Engineer: The target is a HicA family toxin from a type II toxin-antitoxin system: MSTLTIDAGELTAAEIIDALEDGQRVVVRLEMLGGVHEVTLRHDGTTYYCDTPTTLHKHDSADEMRTCIERMGYGRD

The starting minibinder is: DKEEIKKLKKEMKEIVPANKTIKPIIRSTDEIVEITADELASENSEKLIKKLKLKSDSELIFFLAEQLMYYKNDPNGTFNV

Here is the predicted structure of the unmutated complex.
């Protein structure tokens, strides 16, 4: 498994999904209130995961994961 | 940081129903913690940090912002576990 580290907005949501489906782990560097944070995005073949500094979120489909990536600002609009 | 926590708590109180229970999976422990929006909005920051197993005010800020964003995008909770 390879890891791709990006800044928030560096890739589109579609590009991030393609990387996850190719078996890469995507680490997104994100500036939020209170500092700079890293969110790890991954796909295990069945489930998409959003592993934030504080919580874990699971999505059952690429469409749900894409919506999450877009709305949380991990991707480029 | 403390001013930002107050802002986020105020927004939580205004937007999320007080009885709304969330059950986040806490990254540091892999455990589910049950907490209400009222508790998040009203409780002392130090106590919230301990209950949620967070490490800092910065993590509390991130957590509150994260829950607000998920609620705004999915009030019925279909994006959460």
């Amino acid at each position: 498994m390879s890891t791709l580290t990006i800044d928030a907005g560096e890739l589109t949501a579609a590009e991030i999904i393609d990387a996850l489906e190719d078996g890469q782990r995507v680490v997104v560097r994100l500036e939020m209130l209170g500092g700079v944070h890293e969110v790890t995005l991954r796909h295990d073949g069945t489930t998409y995961y959003c592993d934030t500094p504080t919580t874990l979120h699971k999505h059952d489909s690429a469409d749900e994961m894409r919506t999450c990536i877009e709305r949380m600002g991990y991707g480029r609009d | 940081d403390k001013e930002e926590i107050k802002k986020l708590k105020k927004e939580m109180k205004e937007i999320v129903p007080a009885n709304k229970t969330i059950k986040p999976i806490i990254r540091s422990t892999d455990e589910i913690v049950e907490i209400t929006a009222d508790e998040l909005a009203s409780e002392n920051s130090e106590k919230l940090i301990k209950k949620l197993k967070l490490k800092s005010d910065s993590e509390l800020i991130f957590f509150l912002a994260e829950q607000l964003m998920y609620y705004k995008n999915d009030p019925n909770g279909t994006f959460n576990v």

Where do they meet?

Analyst: The binder's fourth helix and first strand, with nearby loops, lie against target residues Asp51 to His59, a threonine-rich loop and its adjoining strands. Target Met32, Leu33 and the helix bearing Arg71 and Met72 flank this site. Every structure and effect on binding here is computed, not measured.

Engineer: Take I25K/F63Y. Binder Ile25, in the first strand, pairs backbones with target Leu56, and binder Phe63, in the fourth helix, rests on target Thr54 and Thr55. Does the mutant help, hurt or change nothing?

Analyst: It is predicted to hurt. No reliable bound arrangement emerges, and the blame cannot be divided between the edits.

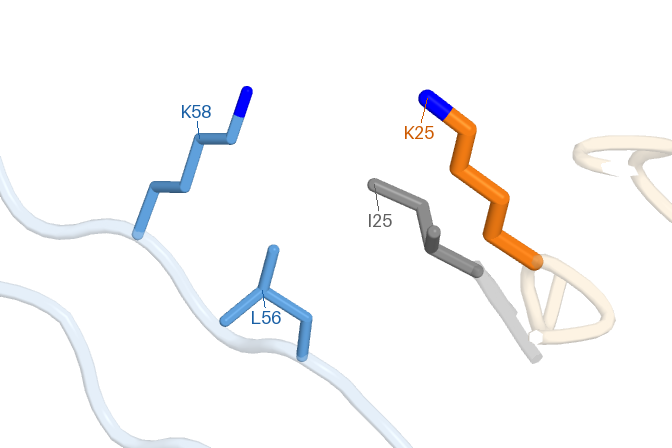
I25K near target Leu56 and Lys58, with the old side chain gray, the new one orange and target residues blue. Each close-up shows one of several predicted models, with close polar atoms joined by dashes; some don't hold up in repeat predictions, and the text doesn't count them.

Engineer: F63I alone replaces that ring over the target threonines. Is it worth synthesizing for tighter binding?

Analyst: No, it is predicted to bind far worse, and its placement is uncertain. A branched side chain probably cannot reproduce the ring's flat surface.

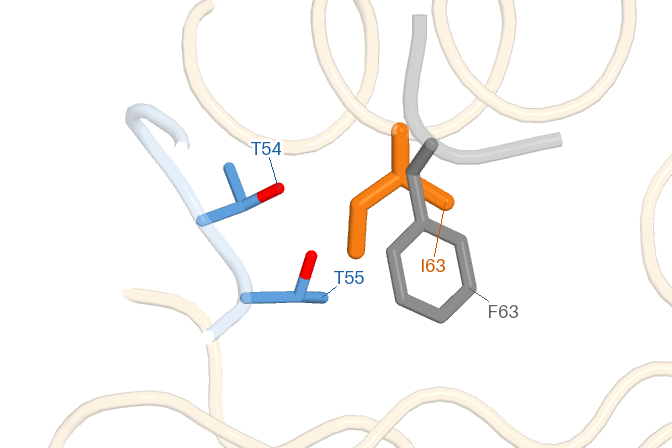
F63I beside target Thr54 and Thr55.

Engineer: P24H/Q67T changes binder residues in the first strand and fourth helix that only graze target Thr55. Harmful or helpful?

Analyst: Harmful, in the prediction, with no dependable pose. Such faint original contacts do not explain the loss.

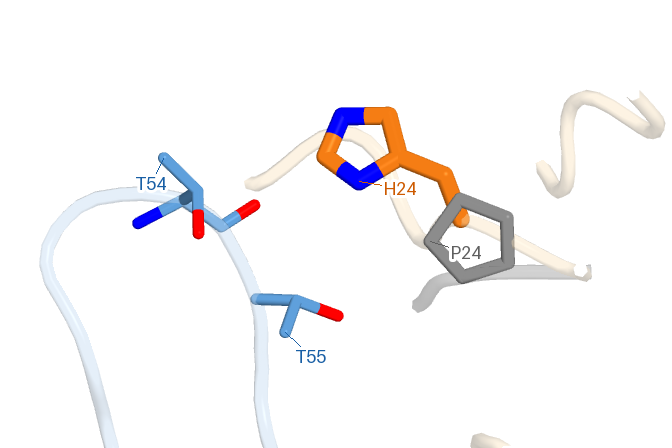
P24H beside target Thr54 and Thr55.

Engineer: Rate F62I/T78N. Binder Phe62, in the fourth helix, touches target Leu30, Met32, His37, Thr52 and Pro53, while binder Thr78, in the tail loop, has no lasting contact.

Analyst: It helps predicted binding and becomes the parent sequence, the base for further edits. Binder Ile62 keeps only target Pro53, and binder Asn78 stays free. Contacts from other binder residues to target Leu33, Gly34 and His57 also go, so the contacts leave the gain unexplained.

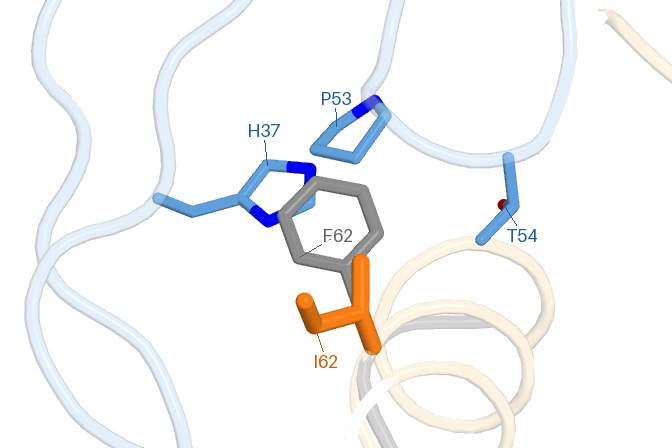
F62I near target His37, Pro53 and Thr54, with the old binder laid onto the new pose.

Engineer: E66S/N73I alters the fourth helix, where Glu66 hydrogen-bonds to target His37, Thr52 and Thr54, and Asn73 meets target Met72. Is it worth making?

Analyst: No, expected binding is far worse, and no convincing complex forms. Serine may be too short to reach the threonine loop, though N73I could contribute.

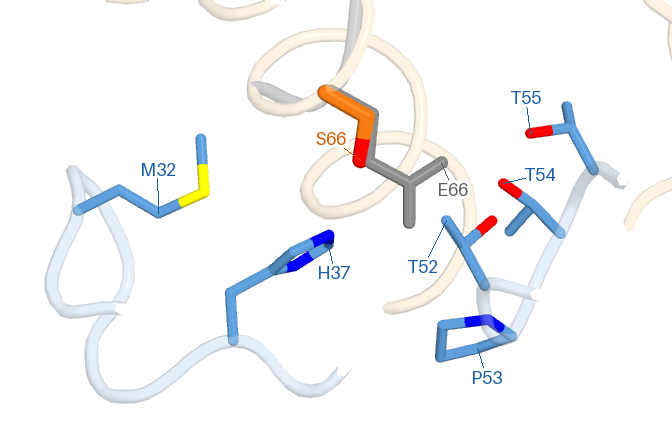
E66S laid onto the earlier pose, near target His37, Thr52, Thr54 and Thr55.

Engineer: Binder Leu54, in a loop, leans on target Thr54, and binder Tyr70, in the fourth helix, on target His57 and Met72. Does L54E/Y70F harm or help the complex?

Analyst: It is predicted to harm it greatly, leaving the pose unresolved. Putting a charge at a packed position could be responsible, as could removing the tyrosine hydroxyl.

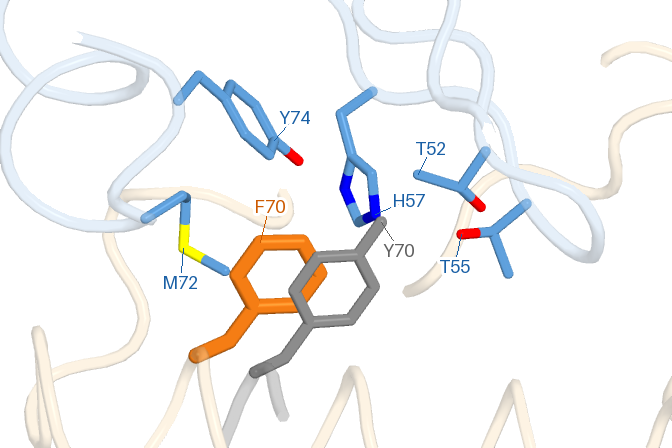
Y70F near target Thr55, His57 and Met72.

Engineer: How does F63Y rate by itself? Binder Phe63 still covers target Thr54 and Thr55.

Analyst: It hurts predicted binding badly, with no trustworthy pose. Only a hydroxyl is added, which suggests that this spot lacks room for it or penalizes burying a polar group.

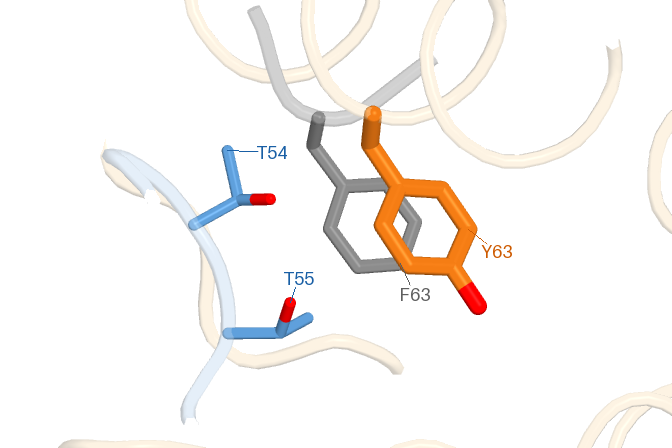
F63Y beside target Thr54 and Thr55.

Engineer: Consider R27A/N80E, both in binder loops. Arg27 lies along target Pro53 to Thr55 and hydrogen-bonds to the backbones of target Thr52 and Thr54, while Asn80 has no steady partner. Worth synthesizing?

Analyst: Probably not, as computed binding looks unchanged. Binder Ala27 keeps the backbone bond to target Thr54 and some packing, and binder Ile25 picks up target Lys58. The backbone may matter more than the side chain at position 27.

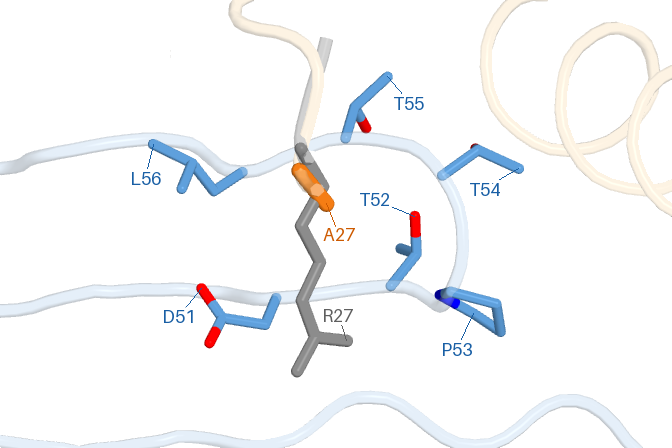
R27A along target Asp51 to Leu56.

Engineer: F79S/V81I changes the binder's tail, where Phe79 brushes target His57 and Val81 brushes target Lys58. Helpful or harmful?

Analyst: Harmful to predicted binding. Neither new residue holds a contact. Losing a hydrophobic side chain at 79 may matter, but the edits are not separated.

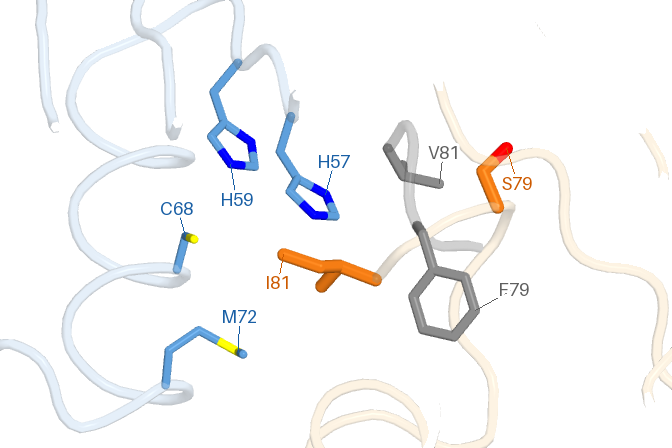
F79S/V81I near target His57, His59, Cys68 and Met72, with the old binder laid onto the new pose.

Engineer: Rate A18P/I25R. Binder Ala18 sits in a loop without steady target contact, and binder Ile25 pairs with and lies against target Leu56.

Analyst: It is predicted to help, and both edits join the parent sequence. Binder Arg25 preserves those contacts and reaches target Lys58, despite their like charges. Its long side chain may add packing, or binder Pro18, still out of contact, may stiffen its loop.

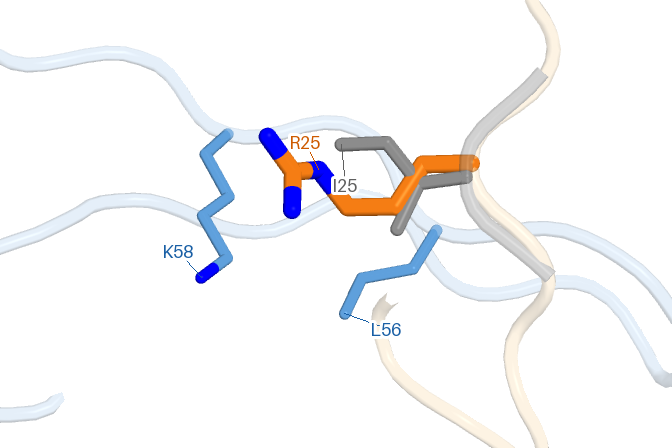
I25R beside target Leu56 and Lys58.

Engineer: Binder Glu66 now hydrogen-bonds to target Thr52 and Thr54 and presses against target His37, while binder Asn80 skims target His57. Would E66Q/N80D be worth making?

Analyst: No, it is expected to bind worse. Binder Gln66 retains the hydrogen bonds but loses the packing, and binder Asp80 has no stable contact. New links to target Asp51 and Arg71 do not compensate. A carboxylate may suit the threonine loop better than an amide, although N80D clouds that inference.

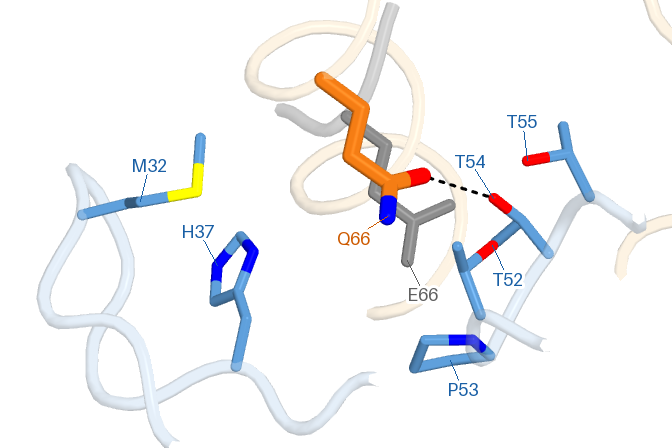
E66Q near target His37, Thr52, Thr54 and Thr55.

Engineer: P24T/I26A edits the binder's first strand, where Pro24 lightly touches target Thr55, and Ile26 target Thr54. Is that harmful or helpful?

Analyst: Helpful, by prediction, so this becomes the parent sequence. Both new residues stay marginal, but binder Arg27 gains a salt bridge to target Asp51, binder Arg25 a hydrogen bond to the backbone of target Leu56, and binder Glu4 contact with target Gly34. The strand may settle in a way that benefits its neighbours.

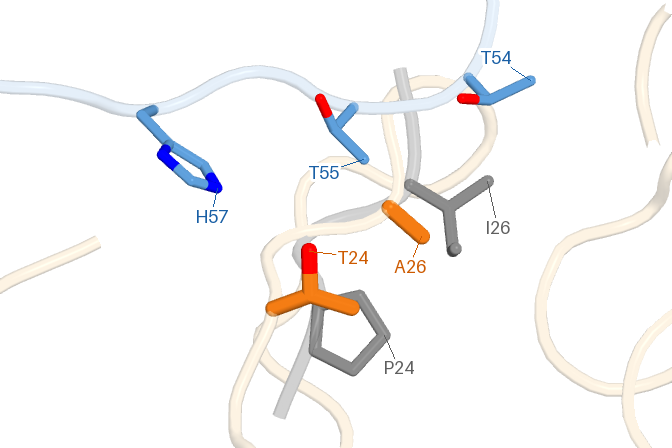
P24T/I26A near target Thr54, Thr55 and His57.

Engineer: In this parent sequence, Phe79 lies on target Thr67, Cys68, Arg71 and Met72. Does F79I help, hurt or make no difference?

Analyst: It helps modelled binding and is carried forward. Binder Ile79 touches just target Cys68 and Arg71. A compact hydrophobic group may fit this helix surface more comfortably than a ring.

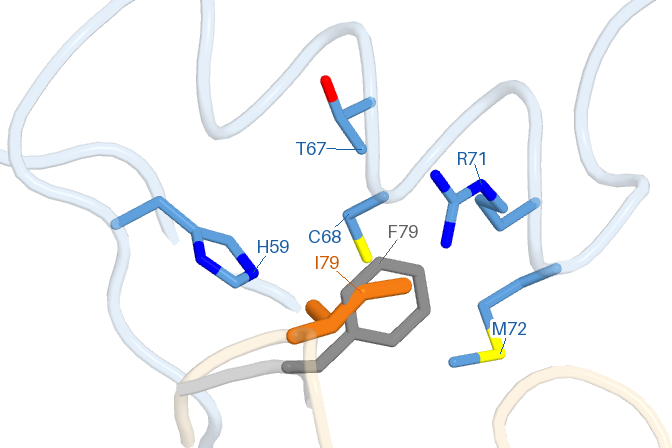
F79I near target Thr67, Cys68, Arg71 and Met72.

Engineer: Binder Tyr70 now hydrogen-bonds to target Thr55 and sits against target His57 and Met72. Does Y70K merit synthesis?

Analyst: No, predicted binding is much weaker. Binder Lys70 keeps only target Met72, and binder Glu66 loses its bond to target Thr54. The ring probably fills space while positioning its hydroxyl, which flexible lysine cannot imitate.

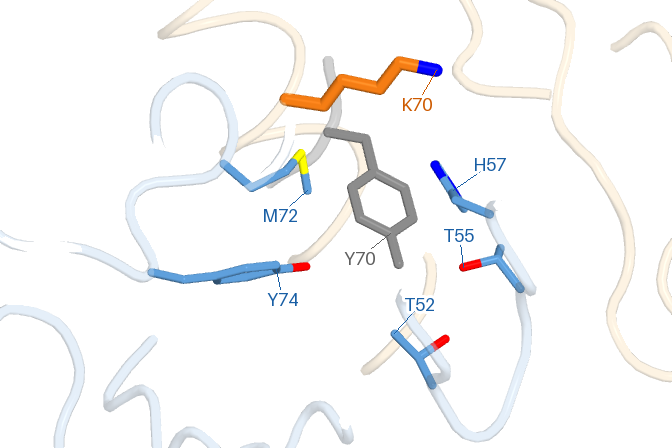
Y70K near target Thr55, His57 and Met72.

Engineer: On the binder's fourth helix, Ile61 grazes target Gly34 and His37, and Met69 nestles against target Met32 and Tyr74. Is I61H/M69D harmful or helpful?

Analyst: Very harmful, as computed. Binder His61 hardly reaches target Leu33, binder Asp69 lies against target Met32 and Met72, and binder Tyr70 swaps its hydrogen bond from target Thr55 to His57. A charge among methionines is a plausible cost, though I61H may share the blame.

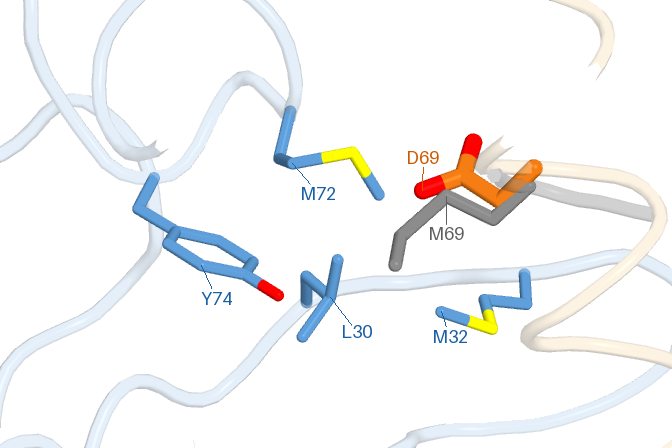
M69D near target Leu30, Met32, Met72 and Tyr74.

Engineer: Rate N73R. Binder Asn73 rests on target Arg71 and Met72.

Analyst: It is predicted to hurt severely. Binder Arg73 retains only target Arg71, and binder Glu66 loses its bond to target Thr55. A long cation beside a target arginine may push the helix out of position.

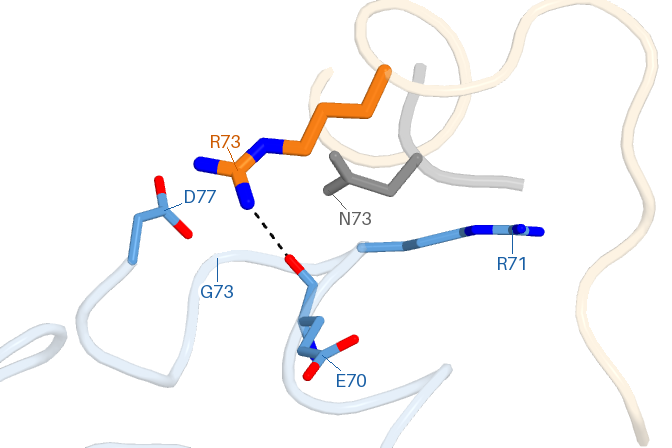
N73R near target Glu70, Arg71, Gly73 and Asp77, with the old binder laid onto the new pose.

Engineer: F63Q puts an amide where binder Phe63 covers target Thr54 and Thr55. Is this mutant worth synthesizing?

Analyst: No, it is expected to bind far worse. Binder Gln63 hydrogen-bonds to target Thr54, but the packing goes, as does binder Tyr70's bond to target Thr55. Together with isoleucine and tyrosine, this suggests a need for a flat, wholly nonpolar ring.

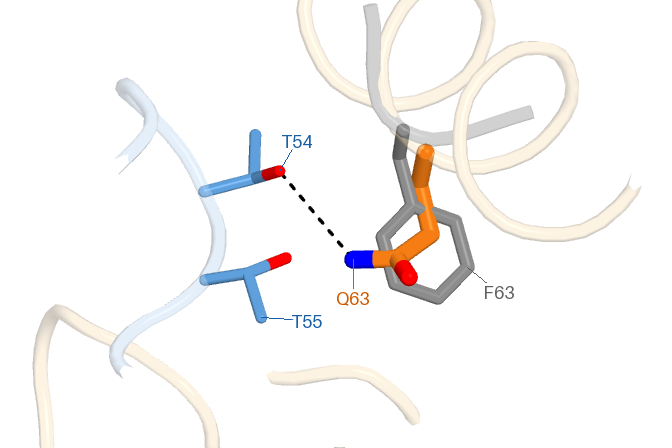
F63Q beside target Thr54 and Thr55.

Engineer: Which design comes out best overall?

Analyst: The one carrying A18P/P24T/I25R/I26A/F62I/T78N/F79I, with a confidently modelled interface and far better predicted binding than the start: DKEEIKKLKKEMKEIVPPNKTIKTRARSTDEIVEITADELASENSEKLIKKLKLKSDSELIIFLAEQLMYYKNDPNGNINV

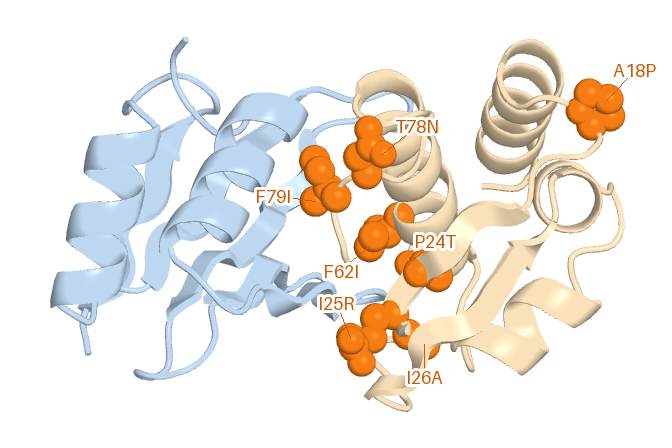
The final complex, with the target pale blue, the binder pale orange and side chains that differ from the start as orange spheres.

Engineer: What does this target want from a binder?

Analyst: The predictions favor a helix that grips target Thr52, Thr54 and Thr55 with a plain aromatic ring at binder position 63, a carboxylate at 66 and tyrosine at 70. Alongside it, binder positions 25 and 27 pair backbones with target Leu56 and Thr54, and both accommodate arginine. On the binder's flank, they favor hydrophobic Met69, small neutral Asn73 and compact Ile79, while isoleucine suffices at 62. The evidence for 25, 27, 62, 66 and 69 comes from paired edits, so it is less certain.

They disfavor replacing binder Phe63, even with tyrosine, shortening or neutralizing binder Glu66, and placing charges at binder positions 69, 70 or 73, near the target's methionines and Arg71. Extra contacts alone are a poor guide, since a smaller side chain that touches less can still improve predicted binding.